User: The target is a CDC48 N-terminal subdomain domain-containing protein from Desulfurococcaceae.

Target sequence: MLSSESGSPQQPQKRDIKQLVAVIPPASEMLGRGVKKIPERRVRIRLREGIPENTIYVSSKLAGELGIKDMAQVSVSGKKLTLRVLISEDLPEGEVWANADFMRKNGISDNSMVTLRSA

Starting nanobody, numbered sequentially along the chain: EVQLQASGGGLVQAGGSLRLSCAASGSNFTIISMAWYRQSPGKERELVAKSIGDVIILADSVKGRFTISNDAAKNTVDLQMNSLKPEDTAVYYCNAKVYDLAKPSSLSEDVWGQGTQVTVSS

Predicted starting complex, target first:
Amino acid sequence: MLSSESGSPQQPQKRDIKQLVAVIPPASEMLGRGVKKIPERRVRIRLREGIPENTIYVSSKLAGELGIKDMAQVSVSGKKLTLRVLISEDLPEGEVWANADFMRKNGISDNSMVTLRSA
Amino acid sequence: EVQLQASGGGLVQAGGSLRLSCAASGSNFTIISMAWYRQSPGKERELVAKSIGDVIILADSVKGRFTISNDAAKNTVDLQMNSLKPEDTAVYYCNAKVYDLAKPSSLSEDVWGQGTQVTVSS
């Protein structure tokens, strides 16, 4: 195994063509697959009244992308908060919603960009 | 357990008004959203109005005619239906998305009330 994986992101030609064919699933099996999981995503946070404190509303799609089970970390400008995730399907794309008073107390403004990741 | 009780349906002439009310009862739950859906003969159930915190969503077909409001102290959501048309004839269902705080889960559950018939005659 002398060919190194040091160029692993850019070394797909090390793969045998037979391996590529065997690994690629049929198009019908790819139906219903979600987006590829990612470690974090920049999202727009909107601050709402009537949302419980210590809570963030996240779409099921976004939670799936990030591997979120029940807790998420929101971070911006060196601030980090761990919040309970509740799934809501009514969020605009790229948005998460959180309690207005709680987030403002923690120095996070409405309509700002934050980093979301699983906690 | 959360239960929803819906009321306020009936028969009304076109141009008239009705107010539907839905109350949530139970213990150890958090409401994420409350909504009204309707199902007309031969059609699938459709969203009419939803309240999520302080955000209101209305179906295009009812904008300007219907208003949704909530009362957090009573755990109620009301649908005020004005300028009713025969096309608004349907069974109306109250829905809530809730988290049961007695269960260790981040998944919400849909709770449905009993349907209430609204009939708008021409």
């Amino acid at each position: 195994m002398l060919s190194s994986e040091s160029g692993s992101p850019q070394q797909p030609q090390k793969r045998d063509i037979k391996q590529l064919v065997a690994v690629i699933p049929p198009a019908s099996e790819m139906l219903g697959r979600g987006v590829k999981k990612i470690p974090e995503r920049r999202v727009r946070i909107r601050l709402r009244e009537g949302i419980p404190e210590n809570t963030i509303y996240v779409s099921s799609k976004l939670a799936g992308e990030l591997g979120i089970k029940d807790m998420a970390q929101v971070s911006v400008s060196g601030k980090k908060l761990t919040l309970r995730v509740l799934i809501s399907e009514d969020l605009p794309e790229g948005e998460v919603w959180a309690n207005a008073d709680f987030m403002r107390k923690n120095g996070i403004s409405d309509n700002s960009m934050v980093t979301l990741r699983s906690a | 357990e959360v239960q929803l009780q819906a009321s306020g349906g009936g028969l009304v002439q076109a141009g008239g008004s009705l107010r539907l009310s839905c109350a949530a009862s139970g213990s150890n739950f958090t409401i994420i959203s409350m909504a009204w859906y309707r199902q007309s003969p031969g059609k699938e159930r459709e969203l009419v109005a939803k309240s999520i915190g302080d955000v209101i969503i209305l179906a295009d077909s009812v904008k300007g005619r219907f208003t949704i409001s909530n009362d957090a102290a009573k755990n109620t959501v009301d649908l005020q239906m004005n300028s009713l048309k025969p096309e608004d004839t349907a069974v109306y269902y109250c829905n809530a998305k809730v988290y049961d705080l007695a269960k260790p889960s981040s998944l919400s559950e849909d709770v449905w009330g009993q349907g209430t018939q609204v009939t708008v005659s021409s």

Advisor: All structures and binding outcomes here are computational predictions, and none has been measured.

User: What does Y99V do in the nanobody's CDR3?

Advisor: It is computed to be favorable and becomes the running best. Val99 rests against target Leu86, as Tyr99 did, while the pose shifts and binder Ser106 gains a hydrogen bond to the backbone of target Val85. The smaller side chain may let the loop settle better.

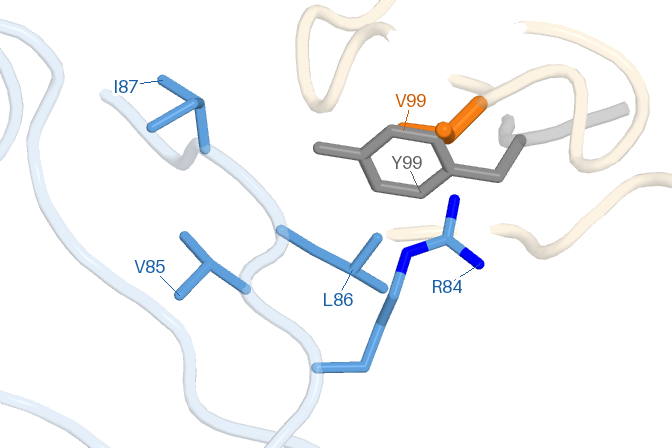
Y99V near target Val85 and Leu86, with the old side chain gray, the new one orange and target residues blue. Here and below, any dashes link polar atoms that lie close in one sampled model; a bond that most other predictions lack is treated as absent in the text.

User: What about adding G53R + S105T?

Advisor: This pair is computed to be strongly unfavorable, leaving no reliable pose. Gly53 in CDR2 grazed target Glu49 and Gly50, and Ser105 in CDR3 grazed target Arg84. Added bulk may crowd either spot, but the effects cannot be separated.

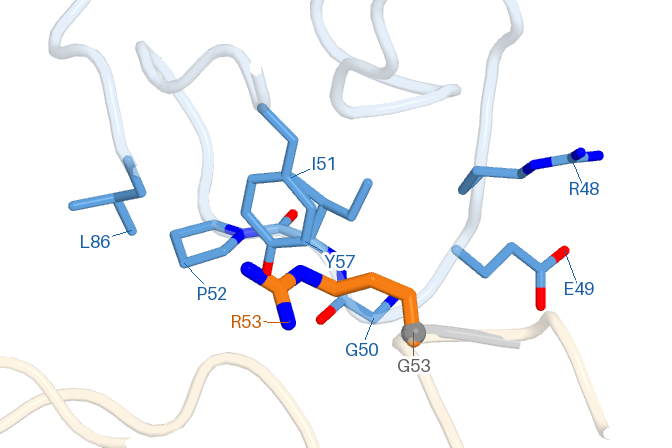
G53R overlaid on the earlier pose, near target Glu49 and Gly50.

User: And I52V + V55I in CDR2?

Advisor: The computed effect is strongly unfavorable, with no dependable pose. Ile52 lay against target Tyr57, Asp90 and Trp97, and Val55 against Arg48 and Trp97. Removing a carbon from one and adding it to the other may spoil their shared fit around Trp97.

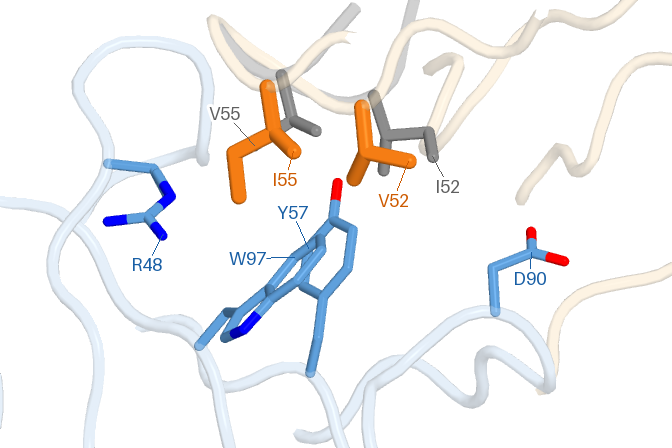
I52V + V55I near target Arg48, Tyr57, Asp90 and Trp97.

User: How does D54E fare?

Advisor: It too is computed to be strongly unfavorable, and the pose becomes uncertain. Binder Asp54 touched target Arg48 and hydrogen-bonded to the backbone of Glu49, despite their like charges. A longer acid may miss that geometry or move closer to Glu49's charge.

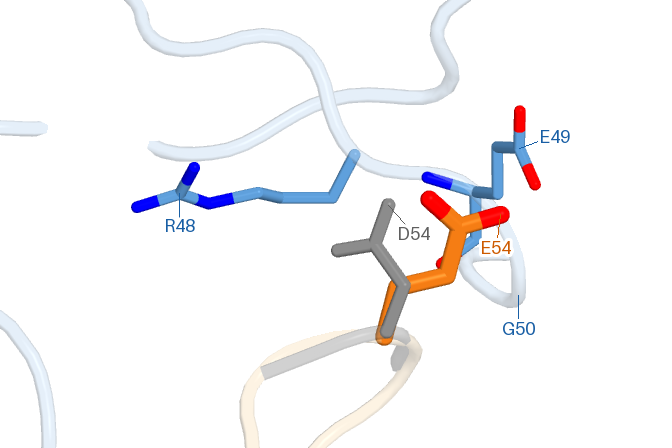
D54E overlaid on the earlier pose, near target Arg48 and Glu49.

User: What happens with T30I + I32F in CDR1?

Advisor: Together they are computed to be strongly unfavorable, and no clear pose emerges. Thr30 and Ile32 both contacted target Leu86, with Ile32 also meeting Tyr57. Phenylalanine could be too bulky there, or isoleucine ill suited to position 30.

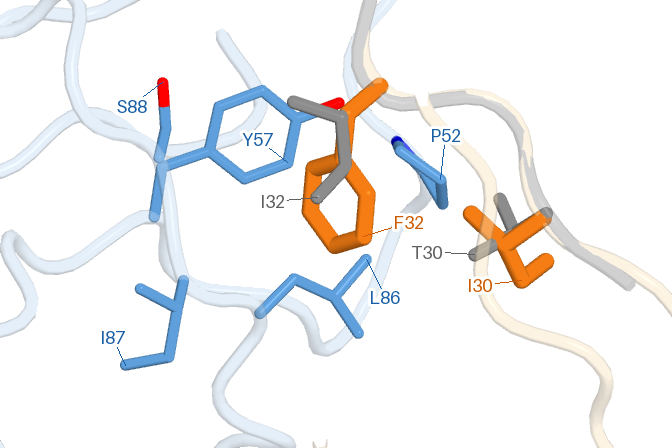
T30I + I32F overlaid on the earlier pose, near target Tyr57 and Leu86.

User: And D54W + S106M?

Advisor: This variant is computed to be strongly unfavorable, again without a trustworthy pose. Besides Asp54's bonds, it disturbs binder Ser106, whose side chain hydrogen-bonded to the backbone of target Lys69 and Val85 while its main chain paired with Ile87. Neither large, greasy replacement is likely to reproduce the polar contacts.

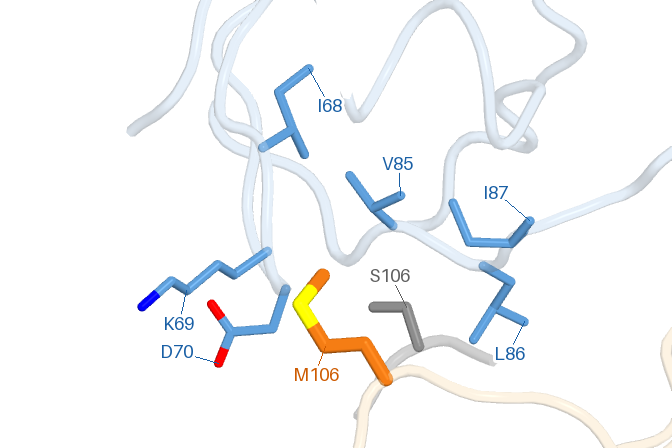
S106M overlaid on the earlier pose, near target Lys69, Val85 and Ile87.

User: What does V55I do alone?

Advisor: By itself it is computed to be strongly unfavorable, with no convincing pose. Binder Val55's place against target Arg48 and Trp97 apparently has no room for another carbon. This could account for the earlier I52V + V55I result, so the effect of I52V remains unknown.

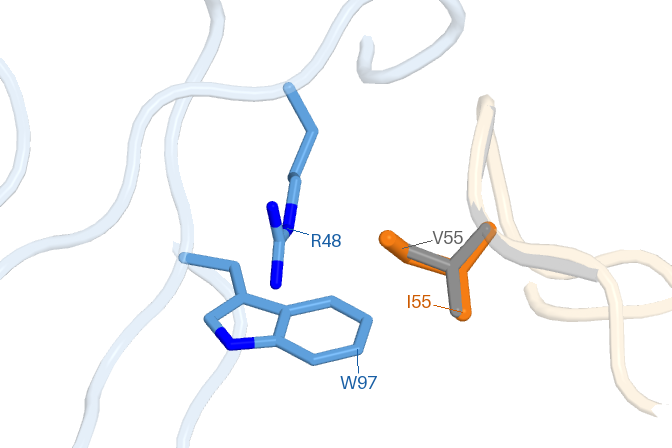
V55I overlaid on the earlier pose, near target Arg48 and Trp97.

User: What about T30H?

Advisor: It is computed to be strongly favorable and joins Y99V in the running best. Where Thr30 touched target Leu86, His30 leans on Pro52 and hydrogen-bonds to Tyr57. A flat, polar ring can do both jobs, which seems to outweigh the packing that binder Ile32, Ile52 and Asp54 lose as the pose shifts.

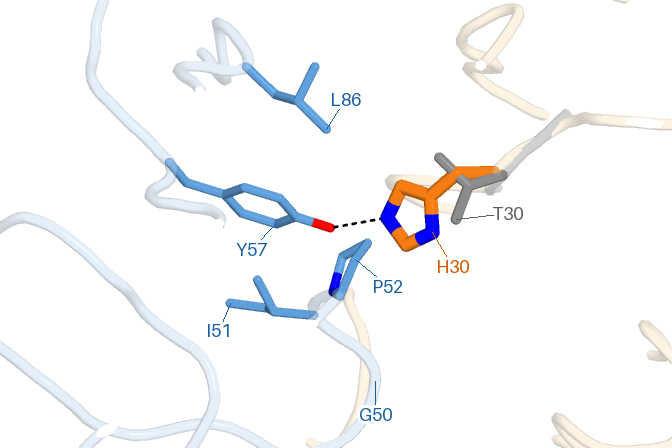
T30H near target Pro52, Tyr57 and Leu86, with the old binder overlaid on the new pose.

User: And H30T + S106G?

Advisor: The combination is computed to be strongly unfavorable. Binder Thr30 returns to target Leu86, giving up Pro52 and Tyr57. Gly106 keeps the main-chain bond to target Ile87 but loses serine's bonds to Lys69 and Val85, and binder Ser105 lets go of Arg84. Undoing His30 could explain the drop, so glycine's share is unclear.

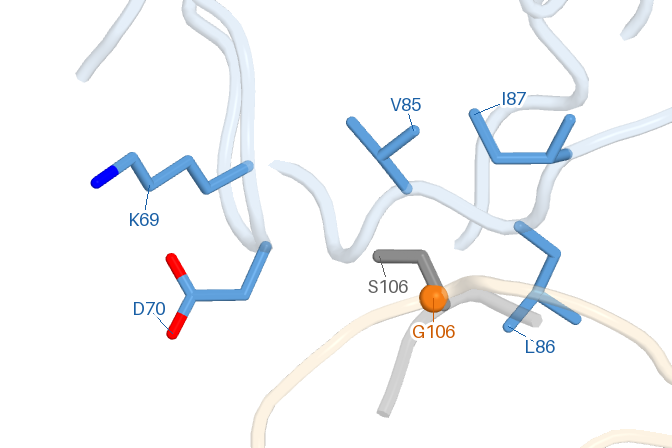
S106G near target Lys69, Val85 and Ile87.

User: What does K97A do in CDR3?

Advisor: It is computed to be unfavorable. Neither Lys97 nor Ala97 contacts the target consistently, so the contacts do not explain this. The pose shifts, perhaps because the lysine helps shape the loop.

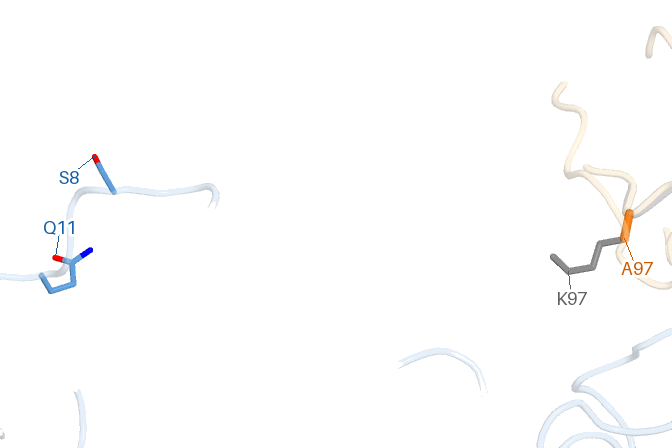
K97A with target Ser8 and Gln11.

User: How about H30T + I52H?

Advisor: A strongly unfavorable result is computed, with no reliable pose. His30's contacts are removed, and histidine replaces the binder isoleucine that lay against target Asp90 and Trp97. Y99V alone held a pose with Thr30, so losing it points to His52, possibly too polar for this patch.

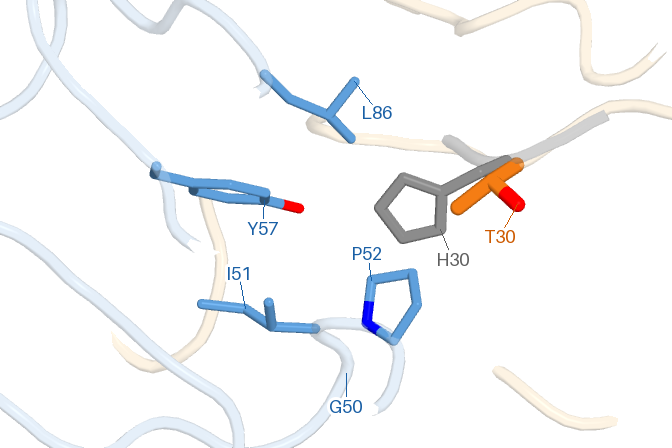
H30T overlaid on the earlier pose, near target Pro52 and Tyr57.

User: And G53D + S106I?

Advisor: These changes are computed to be unfavorable. Unlike glycine, binder Asp53 reaches target Arg48 and hydrogen-bonds to Gly50's backbone. Ile106 touches target Lys69, Asp70, Val85 and Ile87 but lacks serine's hydroxyl bonds. Binder Asp54 gains a salt bridge to Arg48, while Val55 loses that neighbor. The extra contacts may not repay the lost ones, though neither change is isolated.

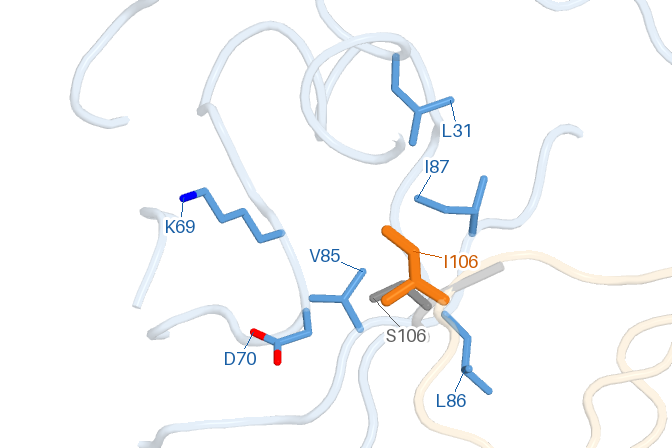
S106I near target Lys69, Asp70, Val85 and Ile87.

User: What about I32S + P104K?

Advisor: The pair is computed to be unfavorable. Binder Ser32 only brushes target Tyr57, which Ile32 packed against, and Lys104 only skims target Asp70, much as proline did. Lost hydrophobic packing is a plausible cause, as is a looser CDR3 without proline.

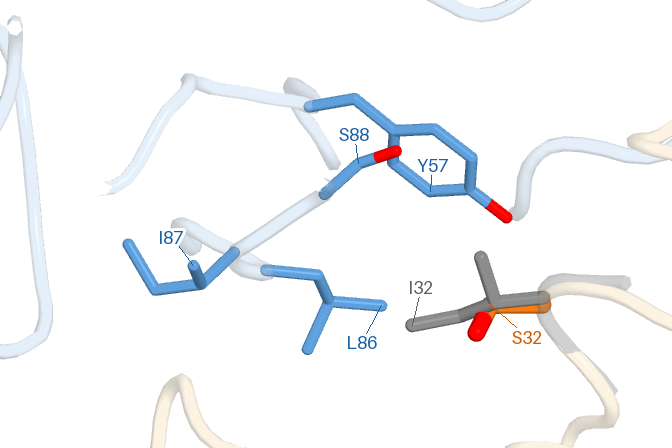
I32S near target Tyr57 and Leu86.

User: And I57K + P104R?

Advisor: This variant is computed to be favorable, and both changes enter the running best. Binder Ile57 and Pro104 hardly met the target. Now Lys57 forms a salt bridge and a hydrogen bond with target Asp90, and Arg104 forms a salt bridge with Asp70. Both bring positive charge to an acidic neighbor, and either may supply the gain.

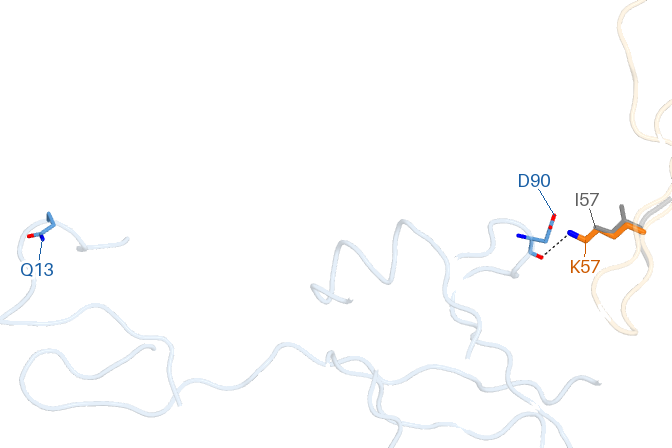
I57K with target Gln13 and Asp90.

User: What does I31V + I52F do?

Advisor: It is computed to be favorable and becomes the running best. Binder Val31, like Ile31, just grazes target Tyr57. Phe52 keeps isoleucine's contacts with target Asp90 and Trp97 and adds Tyr57, Ser88 and Leu91. Binder Asp54 gains a salt bridge to Arg48, while Val55 loses Arg48 and Lys57 loses its hydrogen bond. The ring probably fills this patch better, though the changes come only as a pair.

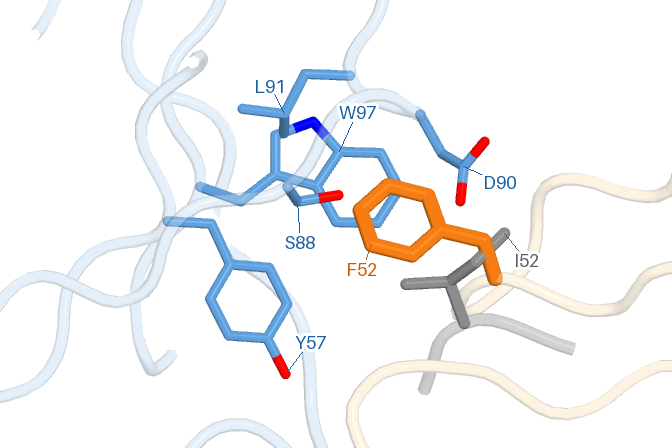
I52F among target Tyr57, Ser88, Asp90, Leu91 and Trp97.

User: Which design is best overall, and what does this target want?

Advisor: The best carries T30H + I31V + I52F + I57K + Y99V + P104R. It is computed to be strongly favorable relative to the start, with a confidently predicted interface.

Final sequence: EVQLQASGGGLVQAGGSLRLSCAASGSNFHVISMAWYRQSPGKERELVAKSFGDVIKLADSVKGRFTISNDAAKNTVDLQMNSLKPEDTAVYYCNAKVVDLAKRSSLSEDVWGQGTQVTVSS

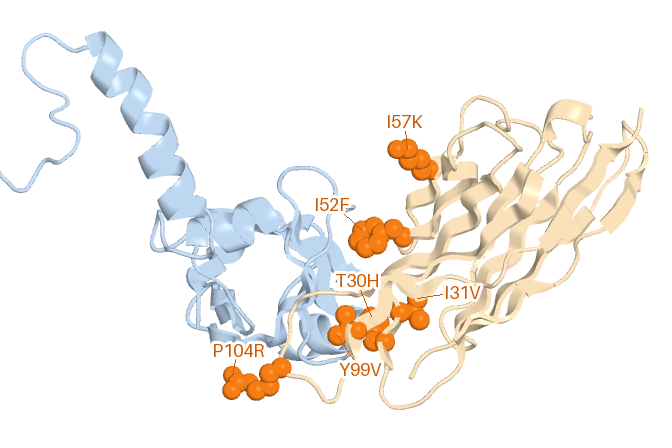
The final complex, with the target pale blue, the binder pale orange and side chains that differ from the start as orange spheres.

The predictions favor close hydrophobic packing on the target's strands: binder Phe52 against Tyr57, Leu91 and Trp97, Val55 on Trp97, Ile32 on Tyr57 and Leu86, and Val99 on Leu86. Beside these, they favor a polar ring at binder position 30, where histidine meets target Pro52 and Tyr57.

Charges are matched by binder Lys50 with target Asp90 and binder Asp54 with target Arg48. Lys57 and Arg104 are favored as a pair, although their salt bridges are not among the final model's main contacts. In CDR3, the backbones of Lys103 and Ser105 bond to target Arg84, Leu107 rests on Ile87, and the small, polar Ser106 bonds to the backbone of Lys69, Val85 and Ile87.

The predictions argue against lengthening binder Asp54 or Val55, putting histidine at 52, reverting His30 or trimming Lys97 to alanine. Replacing Ile32, Gly53 or Ser106 also looks risky, though that evidence comes only from paired changes.